# Editing a nanobody against a bacterial ADP-ribosyltransferase family protein

The target is a bacterial HYD1 signature containing ADP-ribosyltransferase family protein.

Target sequence: MAEDTDKNENPETLYHYTNAEGQKAILESQKLKPSLKEQNPQDARYGDGQYLTDIKPNTKSKPQISRALVGLPYHGARFSHYIEIDVKDLDVQEGRKHVYVVKNDEDLDLSERIVSSGENTK

Starting nanobody, numbered sequentially along the chain: DVQLQASGGGSVQAGGSLRLSCVASQNIDDNMSAGWYRQVPGSQRERVALIIIDVTTYAGSVEGRFTISRDNAKNSIYLQMNNLKPEDSAVYYCRANSSGSYWGQGTQVTVSS

The predicted pose of the binder on its target:
Amino acid sequence: MAEDTDKNENPETLYHYTNAEGQKAILESQKLKPSLKEQNPQDARYGDGQYLTDIKPNTKSKPQISRALVGLPYHGARFSHYIEIDVKDLDVQEGRKHVYVVKNDEDLDLSERIVSSGENTK
Amino acid sequence: DVQLQASGGGSVQAGGSLRLSCVASQNIDDNMSAGWYRQVPGSQRERVALIIIDVTTYAGSVEGRFTISRDNAKNSIYLQMNNLKPEDSAVYYCRANSSGSYWGQGTQVTVSS
């Protein structure tokens, strides 16, 4: 079934989950690469862009986040750390429950958008 | 209702040092992004330094001379500025939590030759 159309307001901040190495790389570069349909359609099911979630840190375990974002609980190591990103004024579309896409075919400049970052300890 | 107060500016000769401070009215922690910016009249504000967790980044023009740090117990963010140059003259601002809600008041730094 398609996403419920009565949702009418996007969050002001969203989260990118990654491992510790990814967190450090993103914080250092201040850039988030898009998922591109041409490179890997499975990573860009809702179009080219940065894929983010509304799952707040420390509210779900790593296996729960893995299940919500990739459909299987076994990839929790990929979801151990978070970066909270200000998405105001960006073209954000909900693809499905918990999955949002910032429509973009280039790196997203985070230099004015990083709100917080840390480890998910639940 | 959160206020940021920047201080520590002043006049110094080239080669000197200054330490800027920014005090937040609410608790800050390592998970929040925090940064220093500067603006010269007629130019856009530029980011000088950012700290989040243990990652620091600097504008190329100040790398190796400036150090950002924070002391969460004092709700404070610092910028140690060494080997100052006339081109570092600017009004310096601090910001916590990059979503734009928290600005420090500016403090003037003037470096004379």

All structures and binding changes described here are computational predictions, not experimental observations.

## Design 1: M32N and N97R

M32N in CDR1 and N97R in CDR3 are together predicted to strengthen binding. Binder N97 only grazes target V115, whereas arginine packs against it, forms a salt bridge with target D86 and hydrogen-bonds to the backbone of target E112. Position 32 stays peripheral. Elsewhere, binder Y37 gains a hydrogen bond to target E112, and binder S33 loses its packing against target I114. The new charge pair is the likeliest benefit, although the edits are not separated. Both enter the parent sequence.

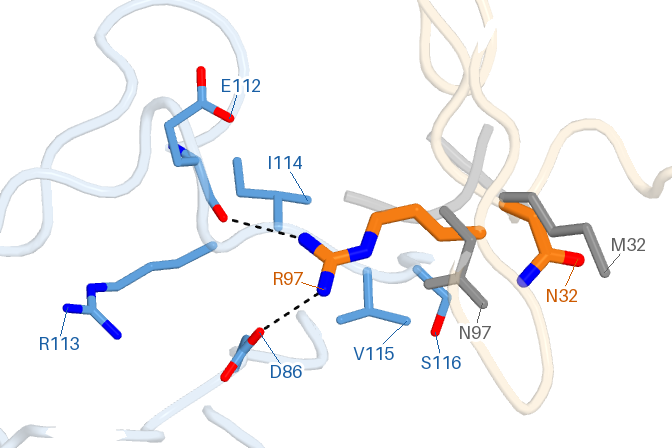
N97R and M32N near target D86, E112 and V115, with old side chains gray, new ones orange and target residues blue. Throughout, dashed lines are the polar contacts of just the one model drawn; some don't hold up in repeat predictions, and the text doesn't count them.

## Design 2: S33A and I53L

With S33A in CDR1 and I53L in CDR2, the design comes out ahead in the prediction. Alanine keeps serine's backbone hydrogen bond to target V115, which needs no hydroxyl, and leucine rests against target S117 as isoleucine does. These unchanged contacts do not explain the gain. Both edits are carried forward.

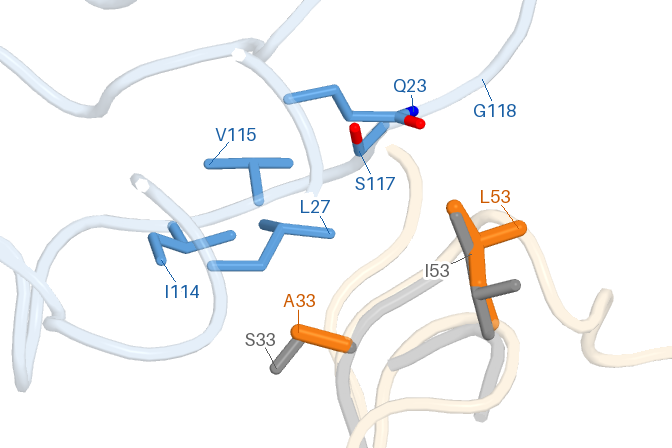
I53L and S33A beside target L27, V115 and S117.

## Design 3: L53R and T57F

The CDR2 edits L53R and T57F are predicted to destabilize the complex greatly. Phenylalanine packs against target helix residues L27 and E28, which threonine only brushes, but arginine gives up leucine's close fit against target S117. Binder N31 also loses a hydrogen bond to that residue's backbone, and binder Y37 and I52 lose packing. A long, charged side chain may sit poorly beside the target strand, though either edit could be responsible. Neither is kept.

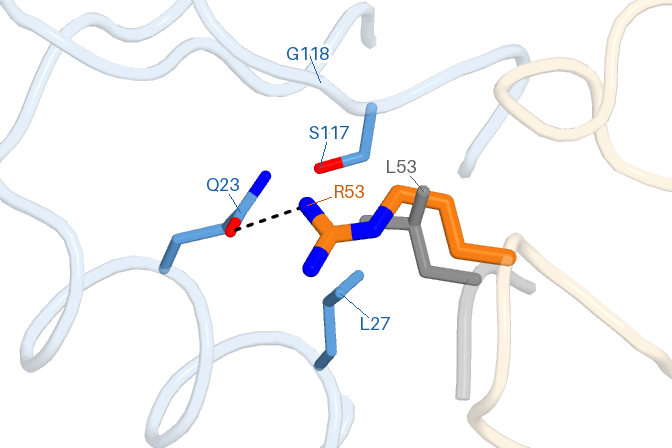
L53R with target Q23, S117 and G118.

## Design 4: N31F and V55E

Combining N31F in CDR1 with V55E in CDR2 makes the modelled interaction much weaker. No reliable pose emerges, so only the old contacts offer clues. Binder N31 pairs with target S117 through both backbone and side chain, and phenylalanine cannot supply the side-chain hydrogen bond. Binder V55 lies against target L27 and E28, where glutamate might meet charge repulsion. The parent sequence stands.

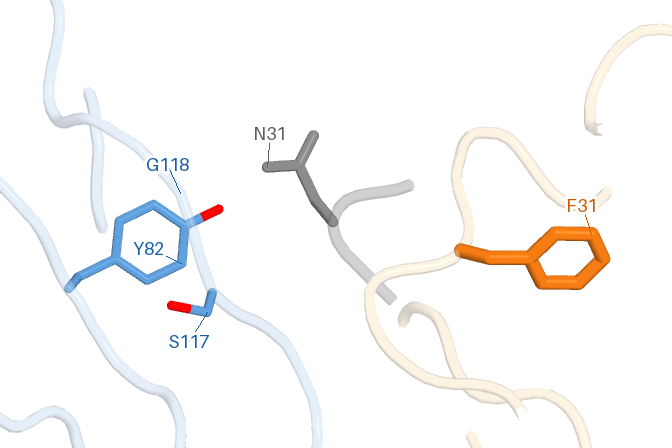
N31F laid onto the parent's pose, near target Y82, S117 and G118.

## Design 5: V55F

V55F alone leaves predicted binding about the same. The ring keeps valine's packing against target L27 and E28 and also reaches target K24. This helix surface appears to accept a larger hydrophobic group without rewarding it, and valine stays.

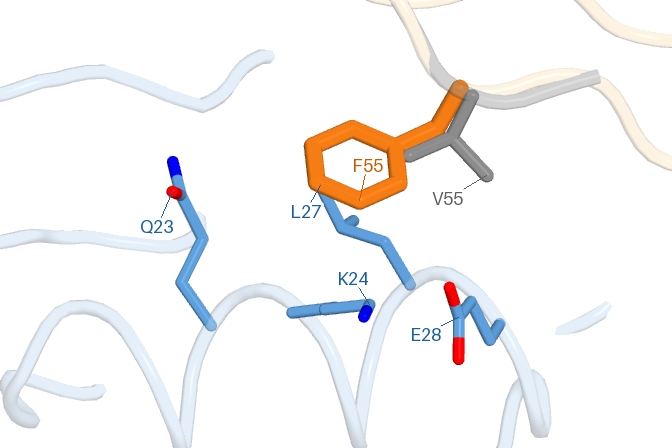
V55F beside target K24, L27 and E28.

## Design 6: R97Q and S98F

In CDR3, R97Q and S98F are predicted to impair binding. Glutamine still lies against target V115 but, being shorter and neutral, loses the salt bridge to target D86 and the bond to the target E112 backbone. F98 finds no stable partner in place of serine's light touch on target V115, and binder N31 and Y37 lose packing. The missing charge is a plausible cause. Both edits are dropped.

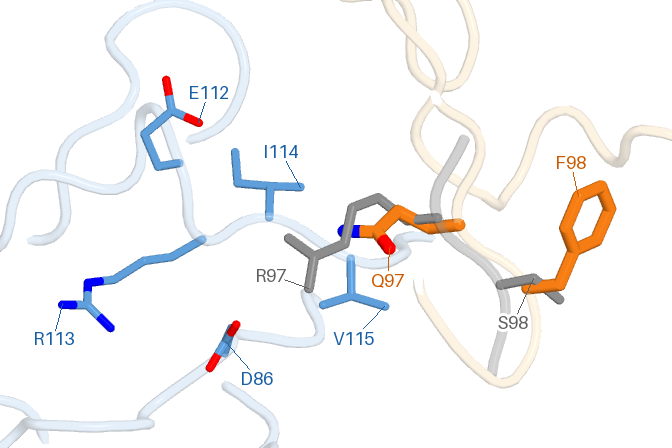
R97Q and S98F near target D86, E112 and V115.

## Design 7: N31F and V55S

Pairing N31F with V55S puts the design far behind in the prediction. Its pose is uncertain, but the edits remove the amide that bonds to target S117 and the hydrophobic group covering target L27. Design 4 shares N31F, which casts suspicion on that edit, although position 55 turns polar both times. The parent sequence is unchanged.

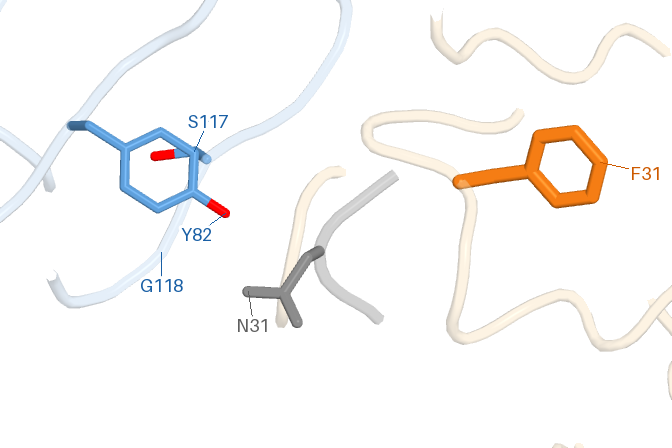
N31F superimposed on the parent's pose, with target Y82, S117 and G118.

## Design 8: V55I and S98L

With V55I and S98L, the modelled interaction holds roughly level. Isoleucine adds target K24 to valine's helix contacts, as phenylalanine does in design 5, while L98, like serine, only skims target V115. Extra hydrophobic bulk seems to offer little at these sites, and neither edit is adopted.

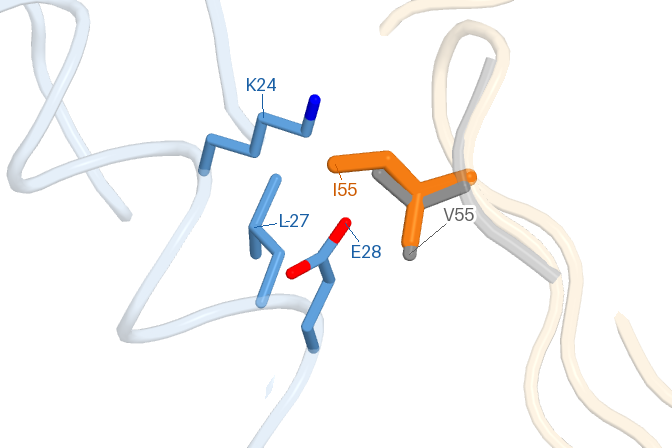
V55I next to target K24, L27 and E28.

## Design 9: N32S and R95F

N32S in CDR1 and R95F in CDR3 are predicted to weaken binding. Position 32 remains at the fringe of target V115 and S116. Binder R95, however, forms a salt bridge with target loop residue E112, and phenylalanine makes no lasting contact in its place. Binder R97 loses its bridge to target D86 while gaining a bond to the target I114 backbone, and binder R47 releases target Q30. Disrupted charge pairing probably explains the decline. Neither edit is retained.

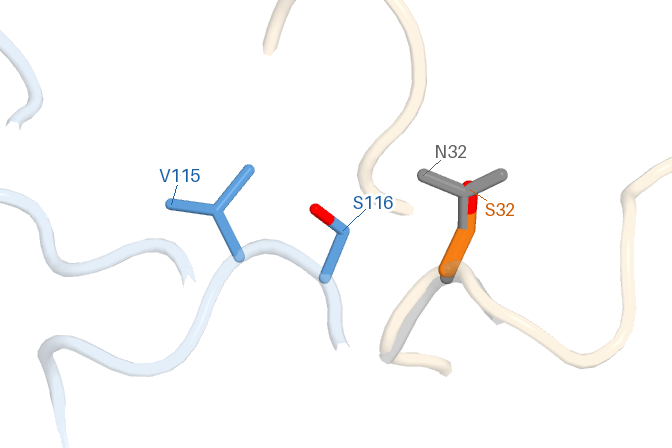
N32S beside target V115 and S116.

## Design 10: A33M and R97I

A33M with R97I is predicted to impair binding severely. The binder cannot be placed with confidence, so its new contacts are unknown. Isoleucine cannot reproduce arginine's salt bridge to target D86, and methionine adds bulk where the binder backbone pairs with target V115. Their shares of the loss are unclear, and both are discarded.

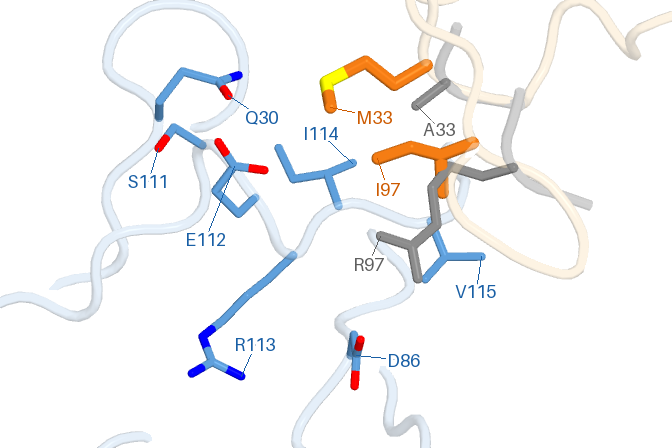
R97I and A33M with target D86, E112, I114 and V115.

## Design 11: L53F and R97Y

After L53F and R97Y, the modelled interaction gets far weaker. F53 lies against target Q23 and G118 instead of S117. Tyrosine preserves packing with target V115 but loses arginine's polar links to target D86 and E112, and binder Y37 loses packing too. Covering target V115 seems a poor substitute for charge pairing, though the shift at position 53 may also matter. The parent sequence remains.

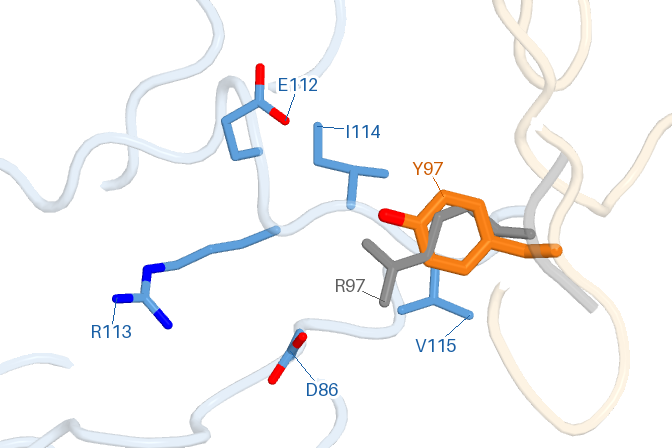
R97Y near target D86, E112 and V115.

## Design 12: A33F and L53I

A33F and the reversion L53I come out behind in the prediction. Position 33 keeps its backbone bond to target V115 and position 53 still meets target S117, so the contacts give no clear reason. The result fits a preference for leucine at 53, a cost for a rigid ring at 33, or both. Neither edit goes forward.

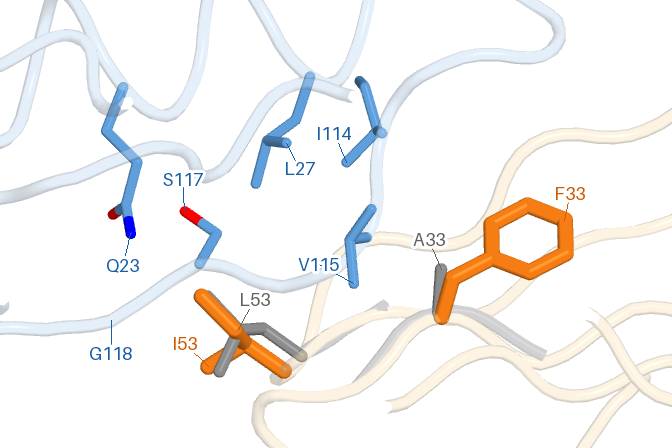
L53I and A33F beside target I114, V115 and S117.

## Design 13: V55G and R97N

V55G and R97N are predicted to destabilize the complex markedly. Lacking a side chain, glycine loses valine's hold on target L27 and E28. Asparagine packs against target V115 and bonds to its backbone, but arginine's links to target D86 and E112 disappear. Binder Y37 also lets go of target E112, and binder N31 loses packing. Losses in separate patches probably add up, and the edits are set aside.

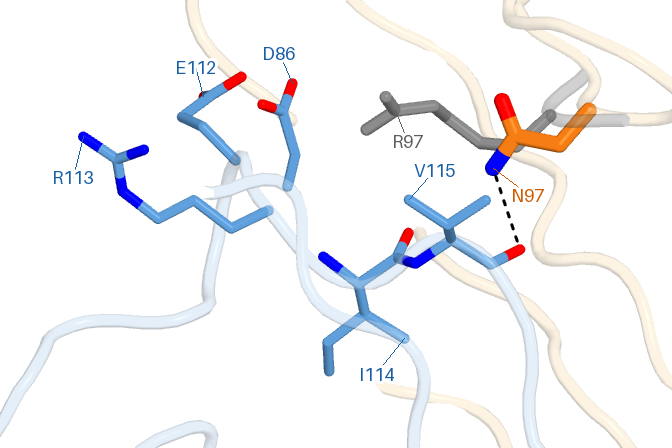
R97N with target D86, E112 and V115.

## Design 14: D30S and N32H

The CDR1 edits D30S and N32H make little difference to predicted binding. Neither residue at position 30 engages the target steadily. Histidine fits more closely against target S116 than asparagine does, while binder N31 loses packing with target S117, so the effects may cancel. The parent sequence is retained.

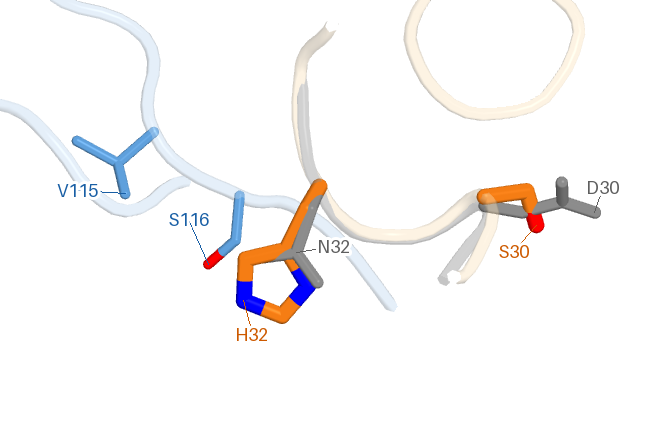
N32H and D30S with target V115 and S116.

## Design 15: A33L

On its own, A33L comes out about even in the prediction. Leucine preserves the backbone bond to target V115 and adds packing against target I114, while binder R47 loses its hydrogen bond to target Q30. Position 33 apparently has some room, so size alone is unlikely to explain designs 10 and 12. Alanine stays.

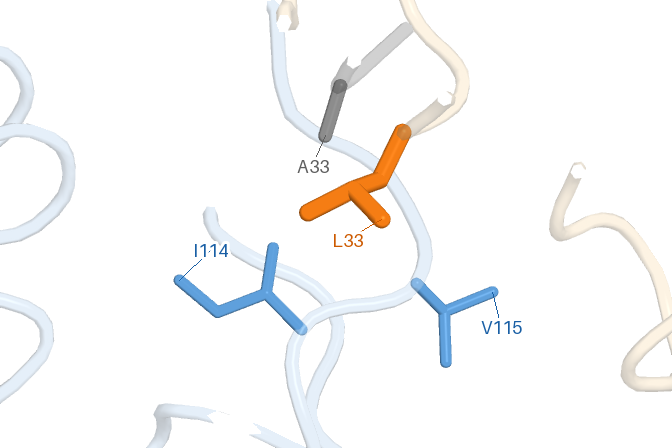
A33L beside target I114 and V115.

## Design 16: T57V

T57V in CDR2 is predicted to improve binding. Threonine only brushes target L27, E28 and Q30, whereas valine settles against Q30, in the loop after the helix. Replacing a hydroxyl with a methyl preserves the branched shape and may allow closer packing without the cost of burying a polar group. The edit joins the parent sequence.

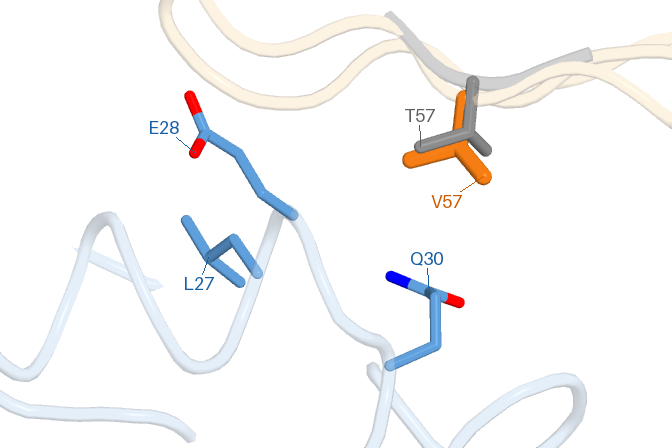
T57V near target L27, E28 and Q30.

## What the predictions favor against this target

Design 16 is the best overall, carrying M32N, S33A, I53L, T57V and N97R. Its interface is confidently modelled, and it comes out far ahead of the starting nanobody in the prediction.

Final sequence: DVQLQASGGGSVQAGGSLRLSCVASQNIDDNNAAGWYRQVPGSQRERVALIILDVTVYAGSVEGRFTISRDNAKNSIYLQMNNLKPEDSAVYYCRARSSGSYWGQGTQVTVSS

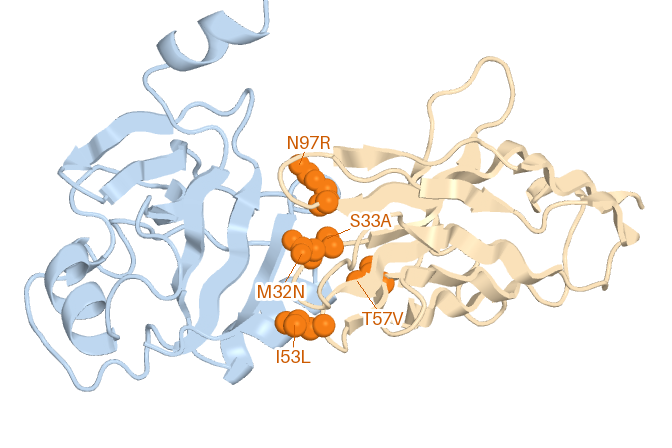
The final complex, with the target pale blue, the binder pale orange and side chains that differ from the start as orange spheres.

The predictions favor backbone pairing along the target strand, with binder N31 facing target S117 and binder A33 facing target V115. Asparagine suits position 31 by adding a side-chain hydrogen bond, and position 33 accepts alanine or leucine.

Around this strand, they favor complementary charges. In the final model, binder R97 pairs with target D86, binder R95 with target E112, and binder D54 with target K24. Framework residues Y37 and R47 add hydrogen bonds to the target's loops.

In CDR2, they favor aliphatic side chains: I52 and L53 against the target strand, V55 against the target helix, and V57 against target Q30. Extra bulk at 55 brings no predicted gain.

The edits to avoid are those that replace R95 or R97, put phenylalanine at 31 or 33, put arginine or phenylalanine at 53, or make 55 polar or glycine. Each of these warnings comes from paired edits, so the cost of any single change remains an inference.